# Nanobody recognition of a macroglobulin domain-containing protein

A surface that mixes aliphatic side chains, carboxylates and exposed backbone poses a problem of balance: a partner must cover the nonpolar groups without stranding the polar ones away from water. Here that surface belongs to a macroglobulin domain-containing protein from the TACK group. All structures and outcomes below come from computation, and none from experiment.

Target sequence: MGSYQRGTTVTLEAYFIDERTGNPVTPELTSLSVKVYKDGKVIWDGTSEIYQLDVGKFAADFTIPEDAEKGIYVYEWSATVNNKPVKESAIFRVRTRKGG

Starting nanobody: DVQLVESGGGLVQPGGSLRLSCAASGRSFIVYAMGWFRQAPGKEREFVVAINPAGGTYDAVSLEGRFTISRDNAKNTVYLQINSLRPEDTAVYYCASTRRVNKRRLTELSGYDYWGQGTLVTVSS

Modelled complex:
């Protein structure tokens, strides 16, 4: 879990694997999305900002607003792989500069 | 870094067909989306067609399906097939590439990071 200050950028990554082979696989690109949540609310939809790093590996760069609420944020990737919907979530923390 | 070189432009008669090629150099061609844009004299560069890394395609509705994009990943090459050519298709045609994958970015000039030099297509009047 990463911890970030306001105004900094978090790179959100996803890896898609074909369960049958264990190899990287490209999901249905029209189904690929990523969103950031705080307290169950979507605060950023990064779907148009997704870029590919390698076969099956994707990223989107979320810049934390200068006025963002501190605490735990969730990001979630969604896609269809081999006709099955998949979702993967992870968290990051937004902290204040008090510790600086 | 990706270098893109278009070829296949030239003078053609109305109603004819032409295939343009764009050779990509650099590594990992298979992760790139590719697009074709064109710029007619005195006009701004405009979107023609794009193909995402998985082979899905998008085209400008105003071009009535006369423009088809395809890719050959083994040759690191993308193609533009132009059918039923009209004098208003006269333009410099540009190939472009990006690692972006979403349709909205693939239909915009600002969605592309690397550009070729262009190849001129002239359709006689």
């Amino acid at each position: 879990m990463g911890s970030y200050q306001r105004g900094t950028t978090v790179t959100l990554e996803a890896y898609f694997i074909d369960e049958r082979t264990g190899n990287p696989v490209t999901p249905e690109l029209t189904s690929l999305s990523v969103k950031v949540y705080k307290d169950g609310k979507v605060i950023w939809d990064g779907t148009s900002e997704i870029y590919q790093l390698d076969v099956g590996k994707f990223a989107a760069d979320f810049t934390i607003p200068e006025d963002a609420e501190k605490g735990i944020y969730v990001y979630e990737w969604s896609a269809t792989v081999n006709n099955k919907p998949v979702k993967e979530s992870a968290i990051f923390r937004v902290r204040t500069r008090k510790g600086g | 870094d990706v270098q893109l070189v278009e070829s296949g432009g030239g003078l053609v008669q109305p109603g004819g067909s032409l295939r343009l090629s764009c050779a990509a150099s650099g590594r990992s061609f298979i992760v790139y989306a590719m697009g074709w844009f064109r710029q007619a004299p005195g006009k701004e560069r405009e979107f023609v067609v794009a193909i995402n890394p998985a082979g899905g395609t998008y085209d400008a509705v105003s071009l009535e399906g006369r423009f088809t994009i395809s890719r050959d990943n083994a040759k690191n090459t993308v193609y533009l097939q132009i059918n039923s050519l009209r004098p208003e298709d006269t333009a410099v045609y540009y190939c472009a590439s990006t690692r972006r994958v979403n349709k909205r970015r693939l239909t915009e000039l600002s969605g592309y990071d690397y550009w070729g030099q262009g190849t001129l297509v002239t359709v006689s009047s």

Numbering runs sequentially along each chain, not by an antibody scheme. Each trial is compared with the parent sequence, the best design so far.

## CDR3 at the nonpolar patch

Trial 1, Val101Ala in CDR3, is predicted to impair binding severely. The valine rests against target Leu29 and Ile50, and its backbone hydrogen-bonds to that of Ile50. The alanine variant cannot be placed reliably on the target, which suggests that valine's two methyl groups help seat the loop.

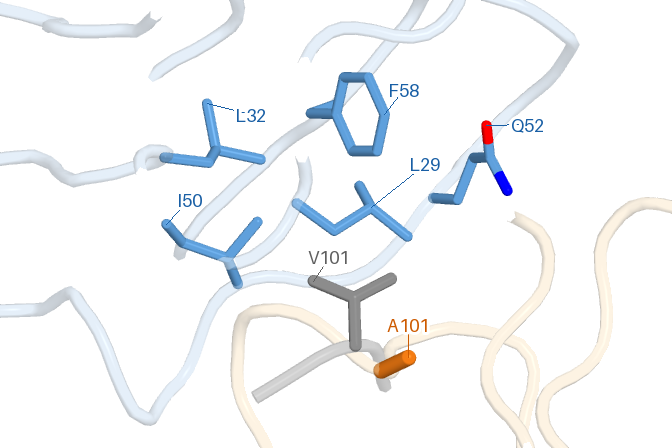
Val101Ala is overlaid on the parent pose, with the old side chain gray, the new one orange, and target residues including Leu29 and Ile50 blue. These views use one predicted model apiece and draw its polar contacts as dashes; some don't hold up in repeat predictions, and the text doesn't count them.

## CDR1 beside the target strand

Trial 2, Val31Ile in CDR1, is computed to be favorable, and the edit joins the parent sequence. Isoleucine keeps the backbone hydrogen bond to target Gln52 and the packing against Gln52 and Asp54. It also reaches target Val55, so its extra carbon probably buries more nonpolar surface.

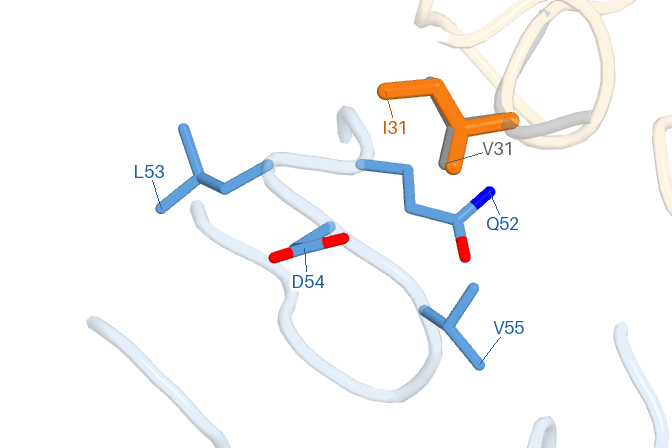
Val31Ile is shown with target Gln52, Asp54 and Val55.

## CDR2 and its neighboring loops

Trial 3, Ala54Gly/Tyr58His/Asn102Gly, is computed to be strongly unfavorable. In CDR2, Gly54 retains little of alanine's contact with target Leu29, and His58 loses a glancing contact with Thr30. In CDR3, Gly102 gives up target Thr47 and Ser48 and only brushes Ile50. Two glycines may cost both packing and rigidity, although no edit is isolated.

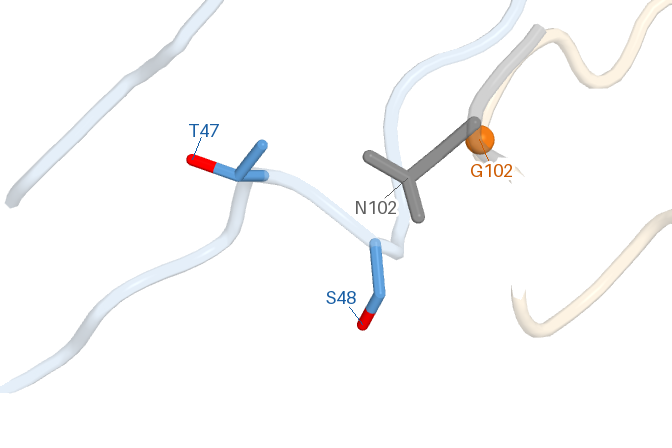
Asn102Gly is shown with target Thr47 and Ser48.

In trial 4, Ala54Asn/Arg99Thr is predicted to impair binding. Asn54 still meets target Leu29, but the neighboring binder Pro53 no longer does. In CDR3, Thr99 keeps the backbone pairing with target Gln52 while losing arginine's additional hydrogen bond there and its packing against Tyr51.

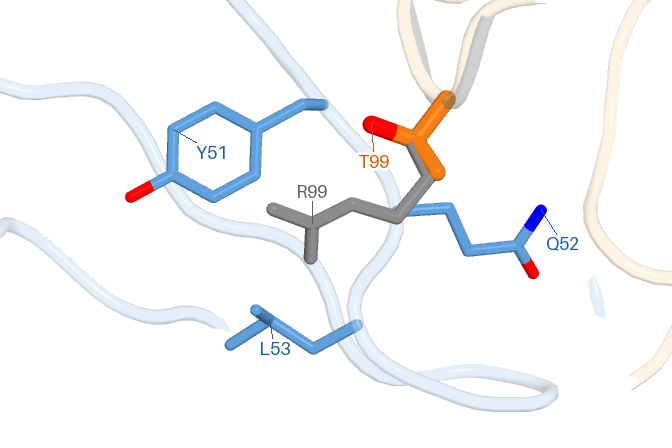
Arg99Thr appears beside target Tyr51 and Gln52.

The prediction for trial 5, Ile31Phe/Ala54Tyr/Tyr58Trp, is strongly unfavorable. The parent's Ile31 fits against target Gln52, Asp54 and Val55, and its Ala54 against Leu29, whereas the variant finds no dependable binding geometry. Three enlarged side chains may together crowd the interface.

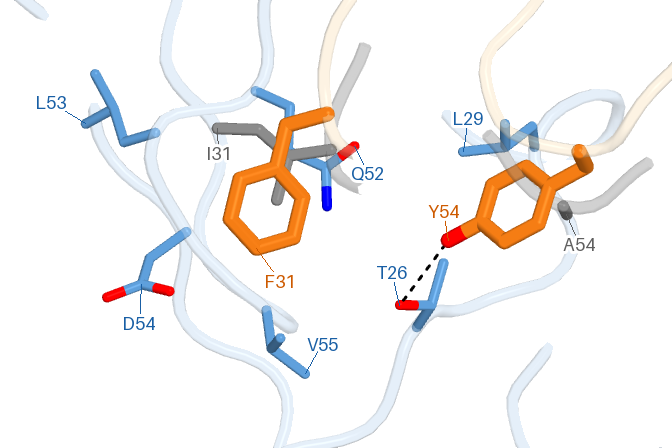
Ile31Phe and Ala54Tyr appear with target Thr26, Leu29 and Gln52 through Val55.

Trial 6, Ala54Asn alone, is predicted to impair binding greatly. Asparagine lies against target Leu29 as alanine does. Binder Arg100 gains a salt bridge to target Glu49, and binder Arg105 gains contact with Ser48. These contacts do not explain the decline.

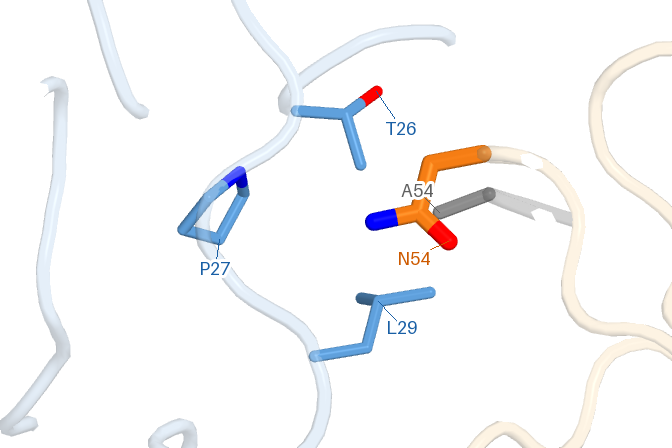
Ala54Asn is drawn with target Thr26, Pro27 and Leu29.

## CDR3 along the target backbone

Trial 7, Arg99His, is computed to be unfavorable. Histidine preserves the backbone pairing with target Gln52 but loses the extra hydrogen bond and the Tyr51 contact. Although binder Arg100 gains a bridge to target Glu49, binder Val101 loses its backbone bond to Ile50, perhaps because the ring shifts the loop.

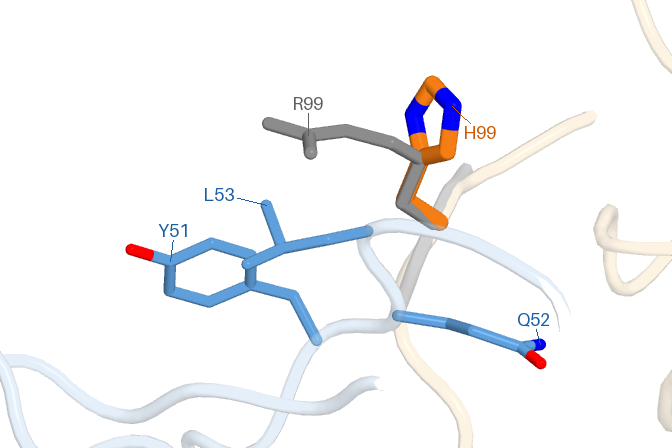
Arg99His is drawn with target Tyr51 and Gln52.

Arg99Thr alone, in trial 8, leaves predicted binding about the same and is not carried forward. Threonine gives up the same contacts as histidine, yet the backbone bonds to target Gln52 and Ile50 both survive. Main-chain pairing seems to matter more here than the arginine side chain.

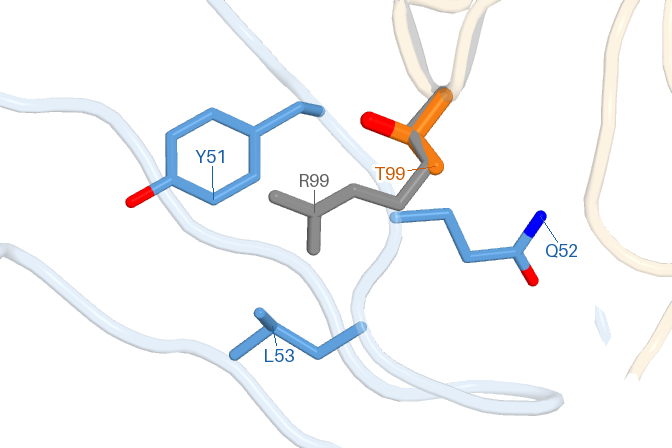
Arg99Thr is shown against target Tyr51, Gln52 and Leu53.

## Around the target's short helices

Trial 9, Arg105Ser in CDR3, is predicted to impair binding severely. A salt bridge to target Glu49 gives way to a hydrogen bond with the Ser48 backbone. Binder Ile31 and Val101 also lose their backbone bonds, suggesting that the charge pair steadies the wider interface.

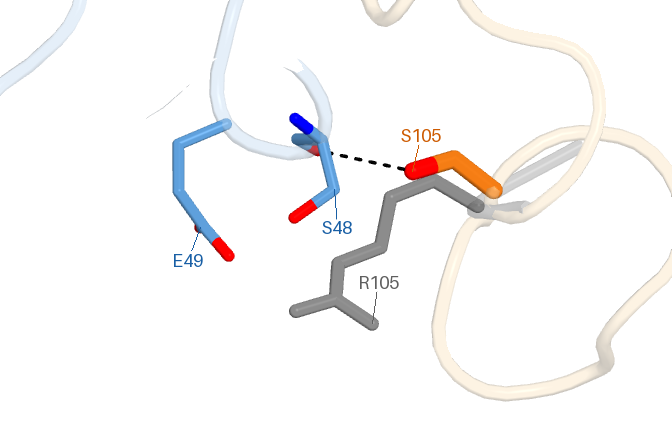
Arg105Ser is shown with target Ser48 and Glu49.

Trial 10 combines Asn52Trp/Ala54Leu/Asn102Asp and is computed to be highly unfavorable. In CDR2, Trp52 adds target Thr30 to its Leu29 contact, while Leu54 moves from Leu29 to Thr26. Binder Asp102 keeps target Ser48 but loses Thr47. Binder Arg100 and Arg105 gain polar contacts, but Ile31 and Val101 again lose their backbone bonds. Added bulk or a negative charge near target Glu49 could be responsible.

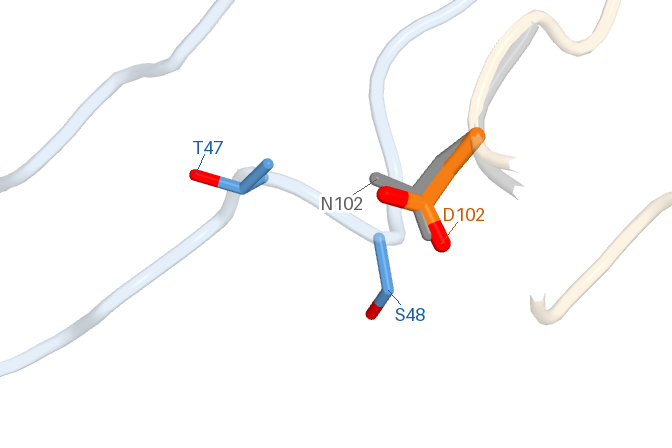
Asn102Asp appears beside target Thr47 and Ser48.

For Arg105Phe, trial 11, the computed effect is strongly unfavorable. The ring lies against target Ser48 and Glu49 but cannot pair with a charge. Binder Ile31 loses its bond to target Gln52, and binder Val101 its contact with Leu29. A new bridge from binder Arg100 to Glu49 apparently cannot substitute for the original.

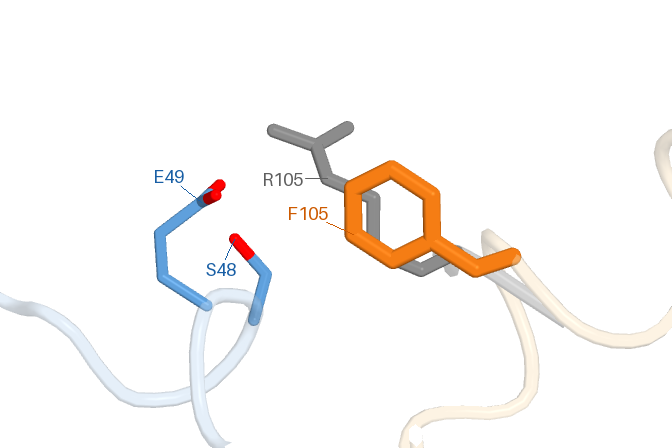
Arg105Phe appears beside target Ser48 and Glu49.

Trial 12, Asn102Leu, is predicted to impair binding greatly. Leucine retains target Thr47 but loses Ser48, and binder Pro53 parts from Leu29, even as binder Arg100 gains a salt bridge and hydrogen bond to Glu49. A compact, neutral amide may suit these hydroxyl-bearing neighbors better.

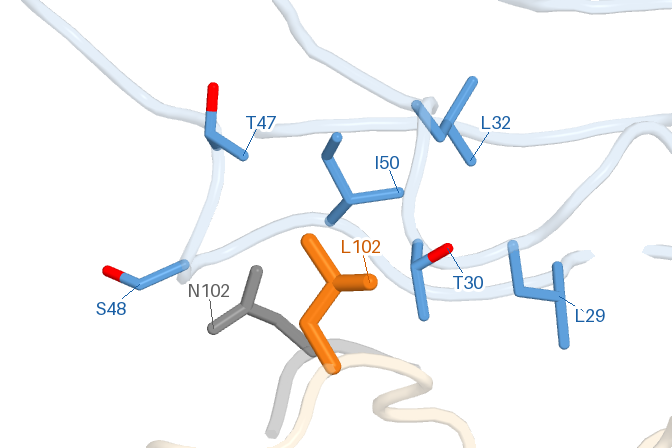
Asn102Leu is drawn among target residues including Leu29, Thr47 and Ser48.

In trial 13, Ala33Ser/Arg104Lys is predicted to improve binding, and both edits enter the parent sequence. Position 33 in CDR1 has no persistent target contact before or after. In CDR3, Lys104 simply rests against target Ser48, where arginine makes a hydrogen bond to Ser48 and a salt bridge to Glu49. Binder Ile31 also loses its bond to target Gln52. The contacts leave the gain unexplained, and neither edit can be credited alone.

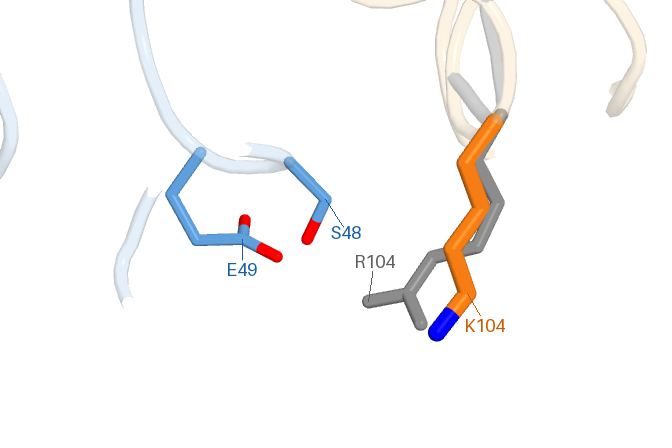
Arg104Lys is drawn with target Ser48 and Glu49.

## The CDR1 and CDR2 flanks

Trial 14, Ile31Thr/Gly56Ile/Lys104Leu, is computed to be strongly unfavorable. Thr31 keeps contact with target Gln52 and Asp54 and regains the backbone bond. Ile56 in CDR2 grazes target Thr30, where glycine has no lasting contact, and Leu104 meets target Ser48 as lysine does. No lost contact accounts for the result, though polarity at 31 or lost charge at 104 might contribute.

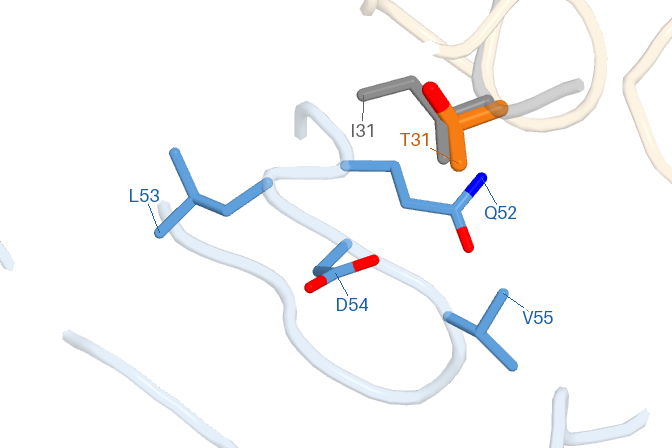
Ile31Thr is shown with target Gln52, Asp54 and Val55.

With Ile31Trp, trial 15 is predicted to impair binding severely. Tryptophan keeps target Gln52 and Asp54 and adds Val55, so contact alone is a poor guide. The rigid indole may simply be too large.

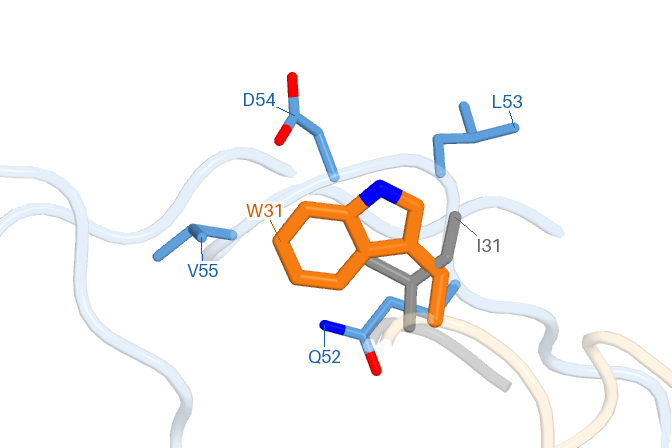
Ile31Trp appears beside target Gln52, Asp54 and Val55.

Trial 16, Ala54Asn/Gly56Lys/Arg99Thr, is computed to be favorable, and all three edits are kept. Asn54 preserves the packing against target Leu29 and adds hydrogen bonds to the backbone of Pro27 and Leu29. Lys56 skims target Thr30, while Thr99 releases Tyr51 but stays paired with Gln52. Binder Ile30 and Ile31 regain target Val55, and Ile31 recovers its bond to Gln52. On an earlier parent sequence, Ala54Asn alone is computed to be strongly unfavorable and Arg99Thr neutral, so the benefit probably involves Lys56 or the changed context.

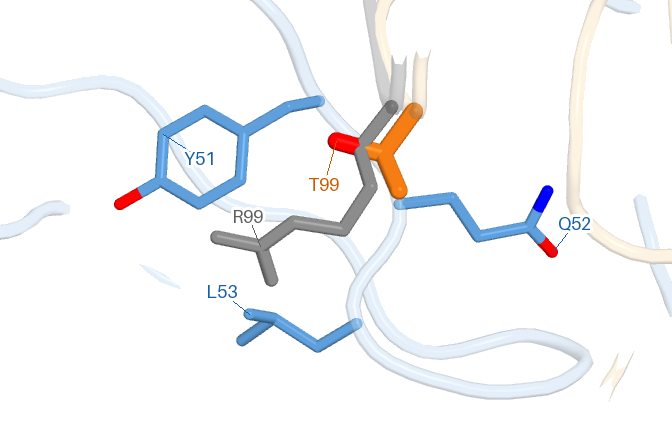
Arg99Thr is drawn with target Tyr51, Gln52 and Leu53.

Trial 17, Ile31Asn, is predicted to impair binding greatly. Asparagine still touches target Gln52 and Asp54 and hydrogen-bonds to Gln52, but both it and binder Ile30 lose Val55. Binder Asn54 also loses its bond to target Pro27. An amide seems a poor replacement for hydrocarbon here.

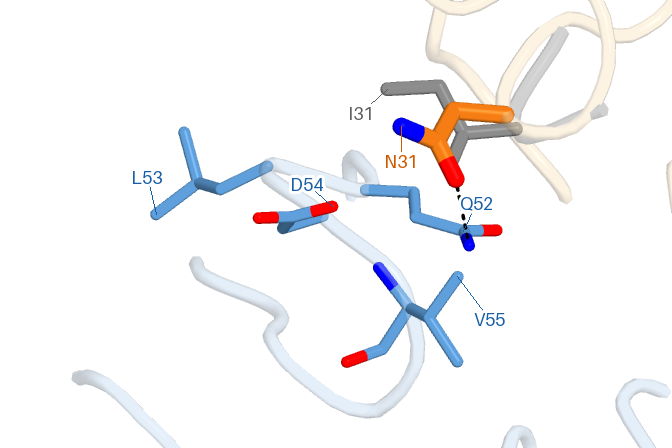
Ile31Asn is drawn with target Gln52, Asp54 and Val55.

## The interface as a whole

The best design, from trial 16, carries Val31Ile/Ala33Ser/Ala54Asn/Gly56Lys/Arg99Thr/Arg104Lys. It is predicted to bind far better than the starting nanobody, with a confidently modelled interface.

Final sequence: DVQLVESGGGLVQPGGSLRLSCAASGRSFIIYSMGWFRQAPGKEREFVVAINPNGKTYDAVSLEGRFTISRDNAKNTVYLQINSLRPEDTAVYYCASTTRVNKKRLTELSGYDYWGQGTLVTVSS

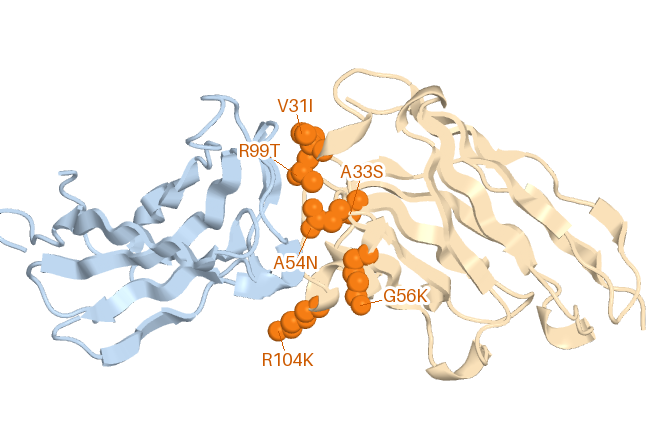
The whole complex shows the target in pale blue and the binder in pale orange, with side chains that differ from the start as orange spheres.

The predictions favor medium-sized aliphatic side chains at two binder positions: Val101 against target Leu29 and Ile50, and Ile31 against Gln52, Asp54 and Val55. They also favor CDR3 backbone pairing with target Ile50 and Gln52, a positive Arg105 opposite Glu49, and a neutral, polar Asn102 beside Thr47 and Ser48. Binder position 99 accepts arginine or threonine, and 104 is basic in every retained design. CDR2 covers target Leu29, with Asn54 favored only in the combination where it also bonds to the target backbone.

The predictions disfavor shrinking binder Val101, removing the charge at 105, leucine at 102, histidine at 99, and bulky or polar residues at 31. Added contacts count for little in the variants that also lose the backbone pairing with target Ile50.